# A minibinder against an acyl-homoserine-lactone synthase

Our target is an acyl-homoserine-lactone synthase from Alphaproteobacteria, with this sequence: MQSTCLSFETIHKHGDLWLQHLKLRKALFVDQMGWKIPHNNLIEWDEYDTGNTRYVISHKDGKVVAASRFNPCNHDACGRSYMIRDAQLGRLSNFPNLKIDALPTDTVTYEATRFTTDPLLSKHDRSRALEHNALSLAEAAQELGASRLIALMHPGFARWLSRIGLATHPIGPTVEGSDGDKICVLEMNLKNL

Our starting binder has 63 residues: LFDDSLPDEEQFRKLYEKGKELFDSGEPSDEFDEILNADENPVAQRAVDEVVVPFHDRSGIFF

Predicted starting complex, target first:
Amino acid sequence: MQSTCLSFETIHKHGDLWLQHLKLRKALFVDQMGWKIPHNNLIEWDEYDTGNTRYVISHKDGKVVAASRFNPCNHDACGRSYMIRDAQLGRLSNFPNLKIDALPTDTVTYEATRFTTDPLLSKHDRSRALEHNALSLAEAAQELGASRLIALMHPGFARWLSRIGLATHPIGPTVEGSDGDKICVLEMNLKNL
Amino acid sequence: LFDDSLPDEEQFRKLYEKGKELFDSGEPSDEFDEILNADENPVAQRAVDEVVVPFHDRSGIFF
């Protein structure tokens, strides 16, 4: 299993890996999970796939098995910042009040979204792929000069990520999502990896 | 928490039920950390995978 970080400048250098990951996002989040998010018959793609977006693509034998997307928290273009901040600003529907007083807009914080695995893999193989992708994401963000990542996740993931050496903690309270699942904003410290 | 005298499927069921309860709570737990850090226990690893993957799938509604 190998991982690569893609940017808008480098997507063309890596065959169809970027396209495969968009198809995988649709297969998991739309086809399997039934999320009510933007898609067509082929891919899941939204307004947070911008010119500033980066992707960590994990692949094996030319096939994408896991992916993540991350965006700079100082992004502000076309009426959008990053997903957590836009939710807090009331720009997105179907988000609960996250009850956070301040969200970062600095140059050293990135938001991670769309943690994706191949839904046809076993839970064991999906878990290993998620771990590999998360470690590669932390490395890719460090190489960009990031000191932290934030994500909206179930709070139990803080312990799960910390187990693999990715020190992660809540920076906001736990709230309930629209389906009753617990969520919070988690922060990963990249300085001591 | 770990009972080596149990058949593997019964040990898995107990670890899965406990792990799911602890993960669901969202609260810090030394007991959950013990399950997570049992890297050399394939029954515990299976239980963790069975707990975590479905929560990842569901929690992504907000990603």

Let's look at the site. The target offers an aromatic patch at H154, F157 and W160, flanked by basic residues: K123, R126 and R128 along one helix, R159 and R163 along another. The binder meets this surface with three helices and a tail, which lies near the target's W35 and L152.

Every structure and binding effect here comes from a model, so please don't take any as an experimental finding. Each mutant adds substitutions to the running best, initially our starting binder.

## The aromatic patch and its charged rim

For this binder, F23L, D49Y and S59R together are predicted to hinder binding severely. F23 normally rests against the target's H154, G156 and F157, while D49 hydrogen-bonds to its H124 and S127 and pairs with its R128. S59 only grazes the target. Losing a ring and a salt bridge could be costly, but the mutant has no reliable pose to check.

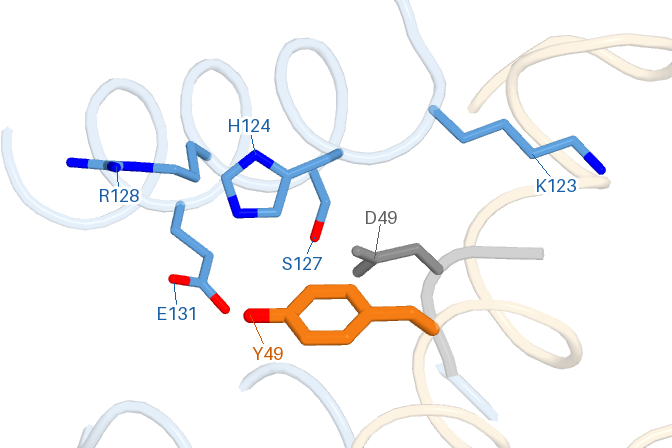
D49Y near target K123, H124, S127 and R128, with the old side chain gray, the new one orange and target residues blue. Throughout, dashed lines are the polar contacts of just the one model drawn; the description keeps to bonds found in a majority of the models.

With V52Y and F62S, predicted affinity sinks below the running best. V52 sits against the target's F157 and W160, and F62 against its F95, L152 and I183. Tyrosine may crowd the first spot and serine leave the second bare, though the mutant's placement is uncertain.

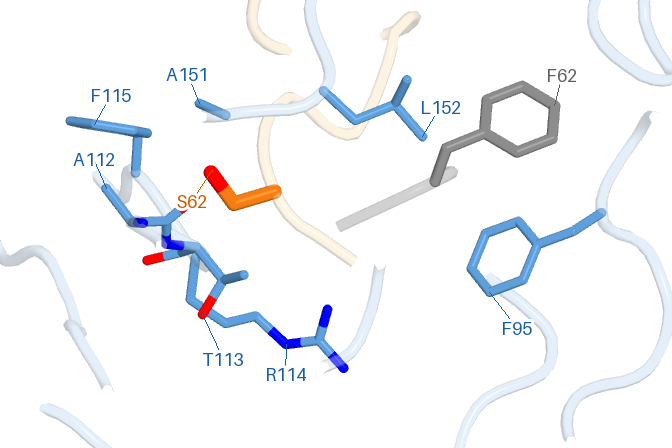
F62S, overlaid on the earlier pose, near target F95, F115 and L152.

Next we look at F32L, V48E and S59F. The prediction is greatly reduced binding. F32 leans on the target's R159, V48 brushes its W160, and S59 skims its H154 and D181. Glutamate might suit that tryptophan's surroundings poorly, but without a dependable pose we can only guess.

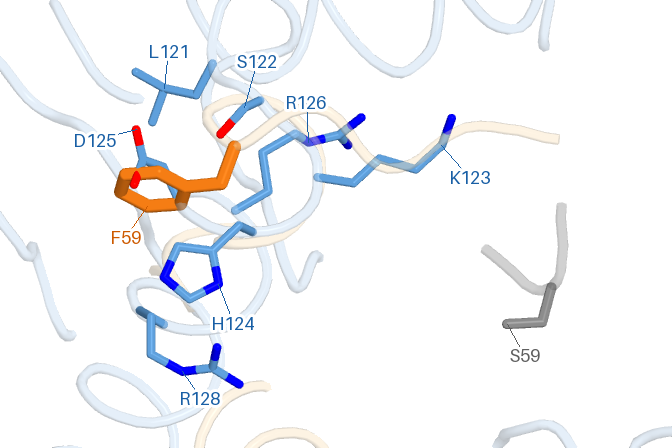
S59F, overlaid on the earlier pose, with target K123, H124 and R126.

If we make F23Y, R58Y and F62M, the running best is expected to be the better binder by far. Two phenylalanine contacts are altered, and tyrosine cannot replace R58's salt bridge to the target's D181. Again the new contacts are unresolved.

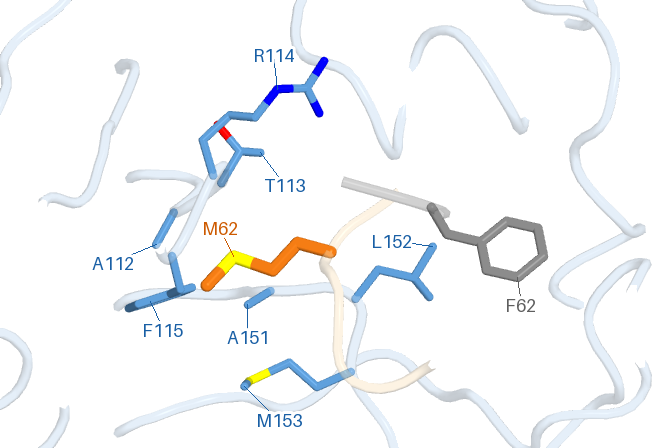
F62M, overlaid on the earlier pose, near target R114, F115 and L152.

What D49N, V52Y and R58N do to predicted binding is reduce it sharply. The asparagines remove the charges that pair with the target's R128 and D181, and tyrosine adds bulk beside its W160. Any of these could matter, and no trustworthy pose emerges.

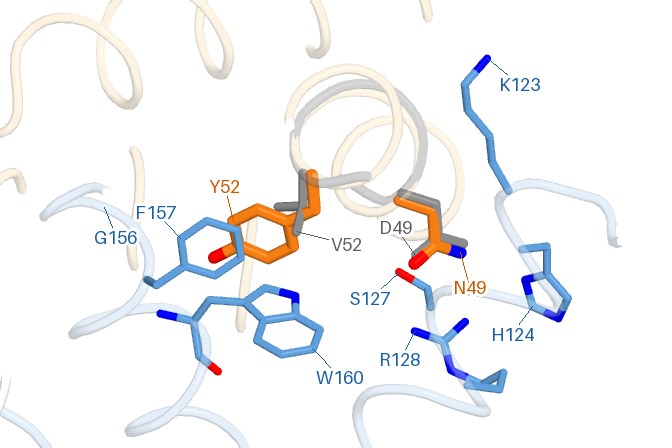
D49N and V52Y, overlaid on the earlier pose, near target R128, F157 and W160.

## The third helix and the tail

Now I35L, R58K and I61F: the modelled binder is likely much tighter than the running best. Lysine keeps the salt bridge to the target's D181 and also lies against that residue. F61 settles against the target's W35, which isoleucine only skims, plausibly because a broad ring suits tryptophan. Binder position 35 has no lasting contact either way, while D24 gains a salt bridge to the target's K182. We can't divide the credit, and all three substitutions carry forward.

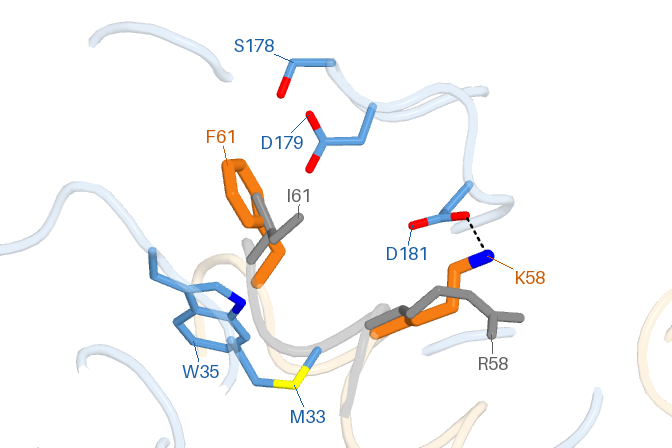
I61F and R58K near target M33, W35 and D181.

For this binder, F32Y, F61R and F63L are predicted to hinder binding. Y32 stays on the target's R159 and adds a hydrogen bond to its G156 backbone. R61 still meets the target's W35 and forms backbone bonds with its R114 and F115. L63 keeps the target's L152 but trades its F115 and M153 for M83 and F95. The tail rearranges, yet these contacts don't explain the decline.

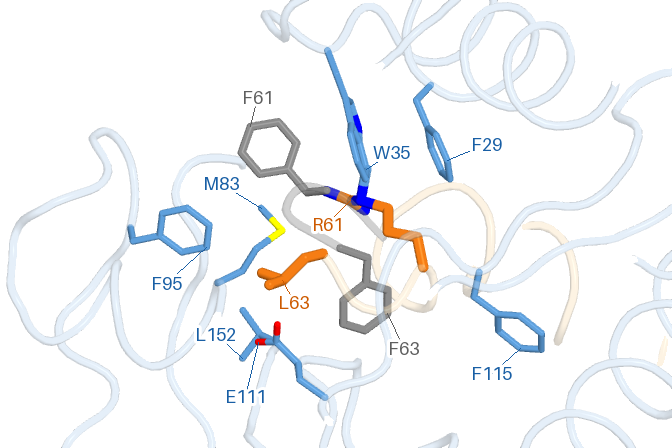
F63L and F61R near target W35, M83, F95 and L152.

With D30E and P54F, predicted affinity rises above the running best. Neither new side chain holds a steady contact, and P54's contact with the target's K123 disappears. Elsewhere, binder D39 gains a salt bridge to the target's R163 and H56 a hydrogen bond to its T117, while V52 leaves its F157. Perhaps removing a proline lets the third helix settle, but that is inference. We keep both substitutions.

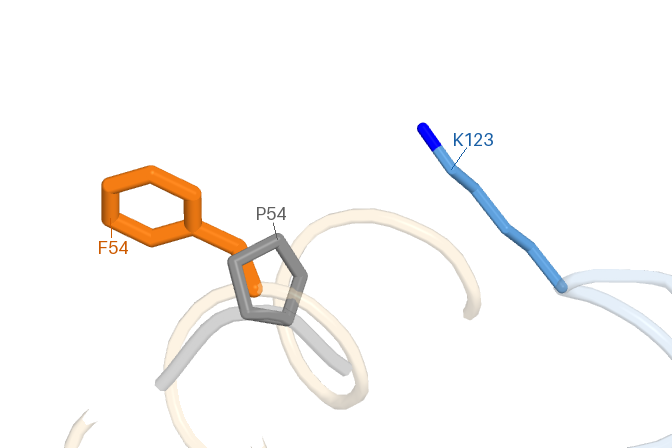
P54F beside target K123.

We turn to D24T, F55K and S59W, and the prediction is reduced binding. Threonine gives up D24's bonds to the target's H154 and K182. K55 stays against the target's H154 and F157 and pairs with its D181, while the previously idle position 59 reaches its F115 and M153. Binder H56, however, loses the target's F115 and T117. The new contacts apparently don't repay the losses.

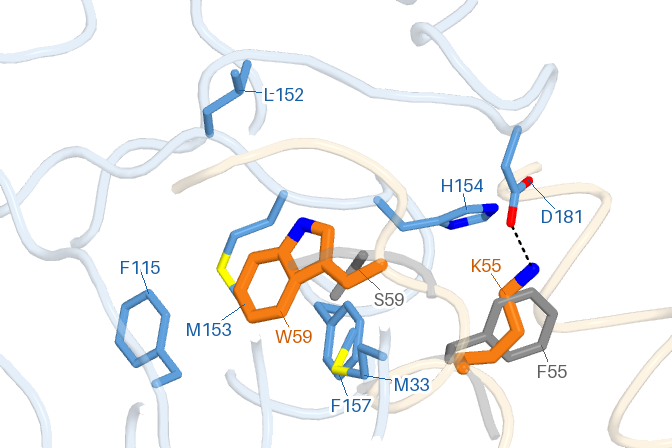
S59W and F55K near target F115, M153, F157 and D181.

If D49H and F61R go ahead, the running best is expected to be matched as a binder. Histidine loses the salt bridge to the target's R128 but lies against it and keeps the hydrogen bond to its S127. Arginine takes over phenylalanine's contact with the target's W35. So the charge at binder position 49 seems dispensable here. The running best stays.

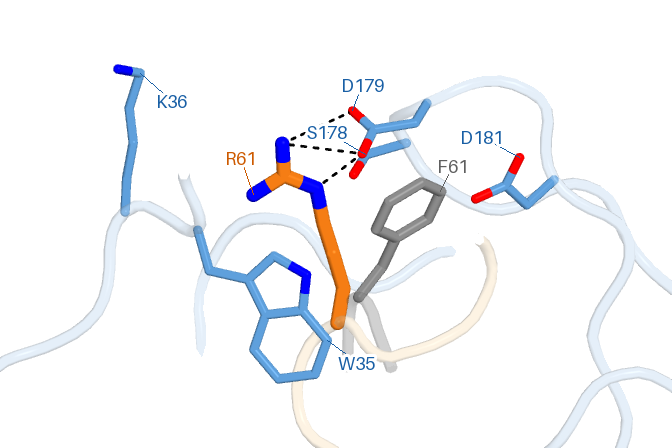
F61R near target W35, D179 and D181.

What K58R, G60A and F62I do to predicted binding is essentially nothing. Arginine loses lysine's salt bridge to the target's D181, while A60's backbone bonds to that same aspartate, possibly compensating. Position 62 touches the target only lightly before and after. We keep none of these.

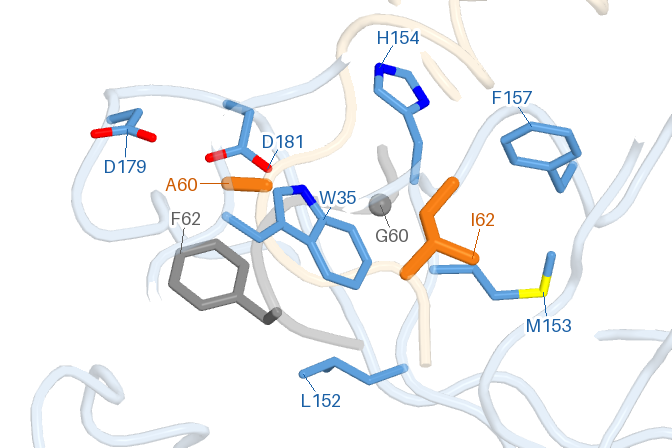
F62I and G60A near target W35, L152 and D181, with the old binder overlaid on the new pose.

## The second helix and the interface edges

Now L36K and F61I: the modelled binder is likely looser than the running best. L36 nestles among the target's R159, W160 and R163. Lysine keeps only R163 of these and, although it pairs with the target's E131, brings positive charge close to its R128. Binder D39 also loses its salt bridge. Since I61 still meets the target's W35, I suspect the lysine.

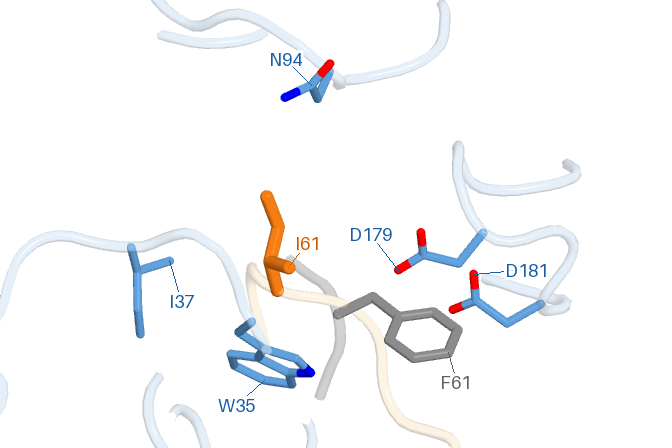
F61I near target W35, I37 and N94.

For this binder, D24H, F32L and F63Y are predicted to be binding-neutral. H24 keeps the backbone bond to the target's K182 but loses the salt bridge, and L32 still rests on its R159. Y63 adds hydrogen bonds to the target's R114 and S178 and contacts with its M83 and F95. Gains and losses may cancel, and the running best stands.

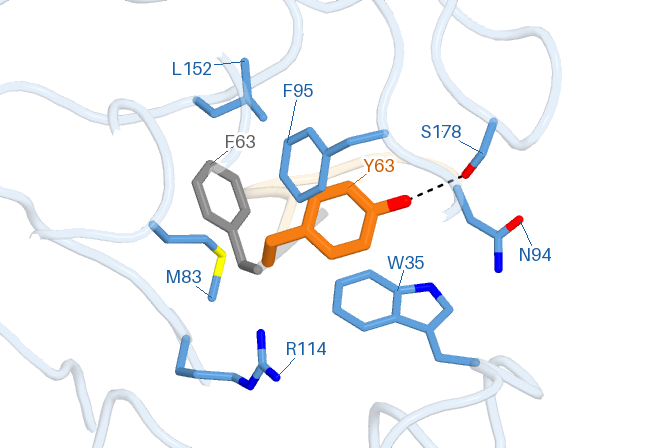
F63Y near target M83, F95, R114, L152 and S178.

## Around H154 and F157

With F23W, D49S and V53F, predicted affinity sinks far below the running best. W23 keeps phenylalanine's partners, bonds to the target's H154 and reaches its W160. F53 extends valine's footprint to the target's T117 and L130. But S49 abandons the target's H124, S127 and R128, and binder E50, F55 and H56 all lose contacts. The larger rings may push the third helix out of position.

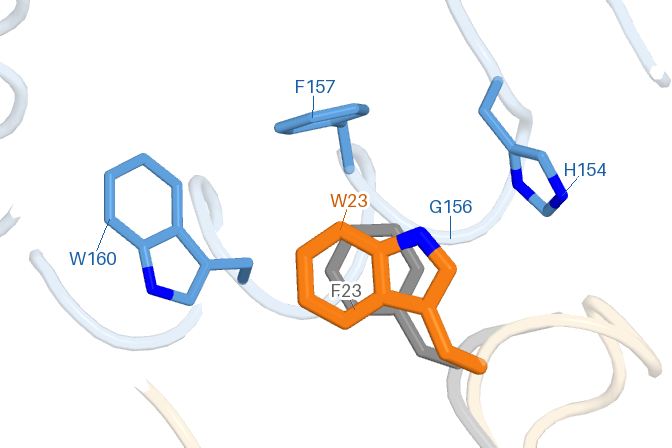
F23W near target H154, G156, F157 and W160.

Next we look at F23Y, F55L and F61W. The prediction is greatly reduced binding. Y23 retains only the target's G156, and L55 only its F157, so both let go of its H154. W61 moves from the target's W35 to its F115, M153 and F157. Thinner coverage of the aromatic patch is a plausible cause.

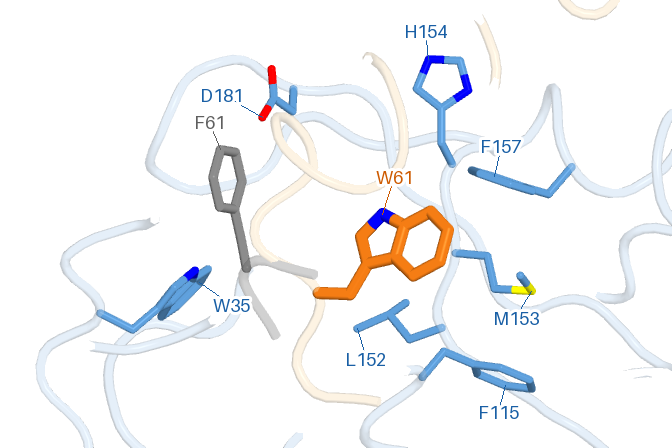
F61W near target W35, F115, M153 and F157.

## The loops and the mouth of the site

If we make P28E, D39E and F62I, we expect the running best to be matched. Position 28 only grazes the target's R159 either way. E39 loses aspartate's salt bridge to the target's R163, while I62 gains firmer contact with its F95. These look like modest trades, and none carries forward.

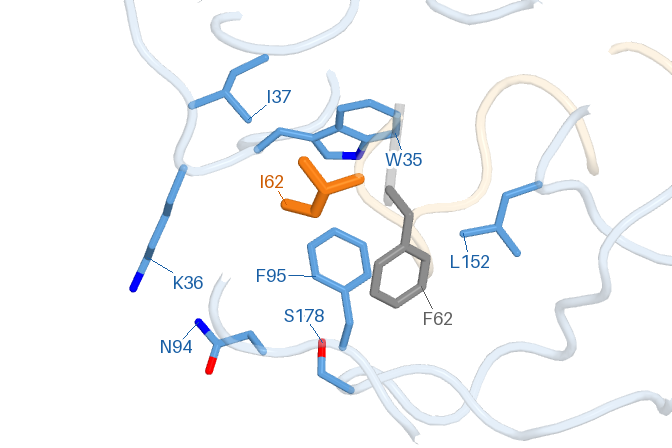
F62I near target W35, N94, F95 and L152.

What K58R and F61I do to predicted binding is essentially nothing. Arginine again loses the bridge to the target's D181, and isoleucine shifts from its W35 to its M153. Both restore starting residues, so the earlier large gain is hard to pin on either contact. This also strengthens our suspicion of L36K. The running best remains.

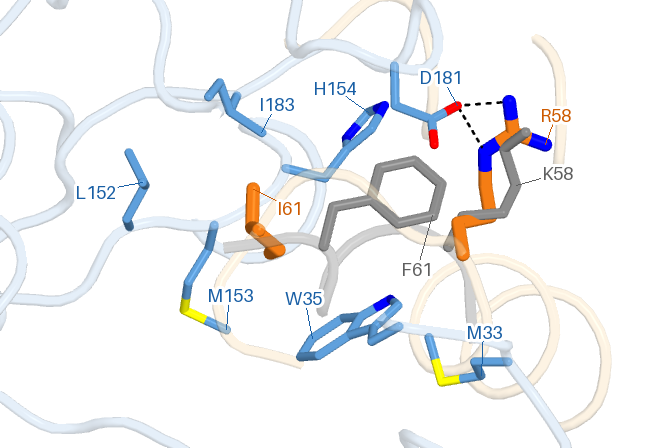
F61I and K58R near target W35, M153 and D181.

Now D57E and F61A: the modelled binder is likely on par with the running best. Glutamate preserves aspartate's hydrogen bond to the target's Q32 and salt bridge to its R126, while losing its M33. Alanine leaves the target's W35 for its F29. A ring at binder position 61 appears optional, and we adopt neither substitution.

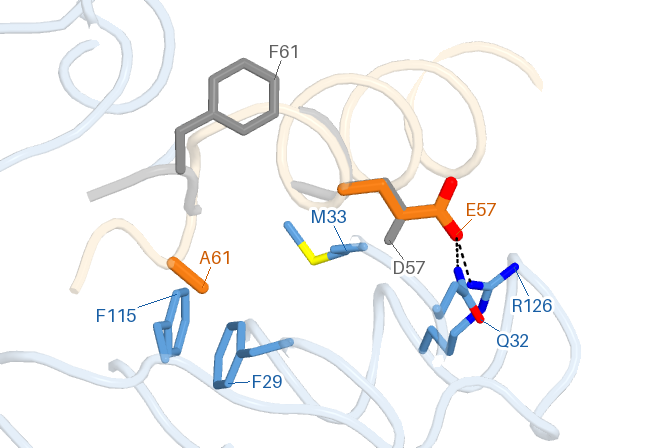
F61A and D57E near target F29, Q32 and R126, with the old binder overlaid on the new pose.

## What this target wants

Our best design carries D30E, I35L, P54F, R58K and I61F. It has a confidently modelled interface and is predicted to bind far better than the start.

Here is its sequence: LFDDSLPDEEQFRKLYEKGKELFDSGEPSEEFDELLNADENPVAQRAVDEVVVFFHDKSGFFF

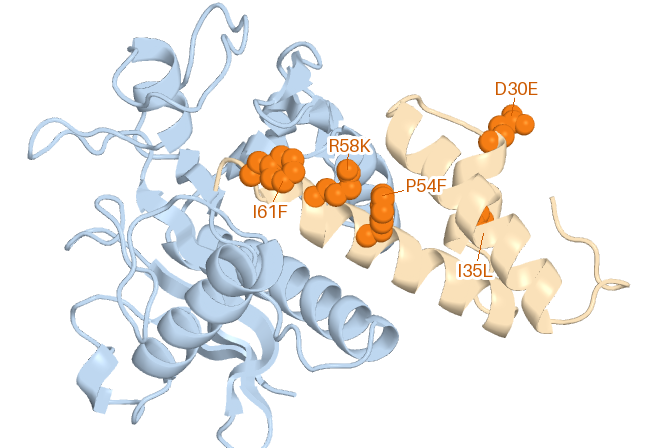
The final complex, with the target pale blue, the binder pale orange and side chains that differ from the start as orange spheres.

The predictions favor a hydrophobic center: binder F23 and F55 against the target's H154 and F157, with L36 and V52 against its W160. Around that center, they favor acidic binder residues facing the target's basic rim: D24 to K182, D33 to R159, D49 to R128, E50 to K123, and D57 or glutamate to R126. Histidine can serve at 24 or 49. They also favor retaining H56 near the target's F115 and T117, and the E30 and F54 pair, whose benefit seems indirect. Binder position 58 accepts lysine or arginine, and the tail tolerates varied side chains.

Because the substitutions come in groups, the warnings are inferences. The predictions argue against lysine at binder position 36, bulky rings at 52, 53 or 59, and, most consistently, replacing F23.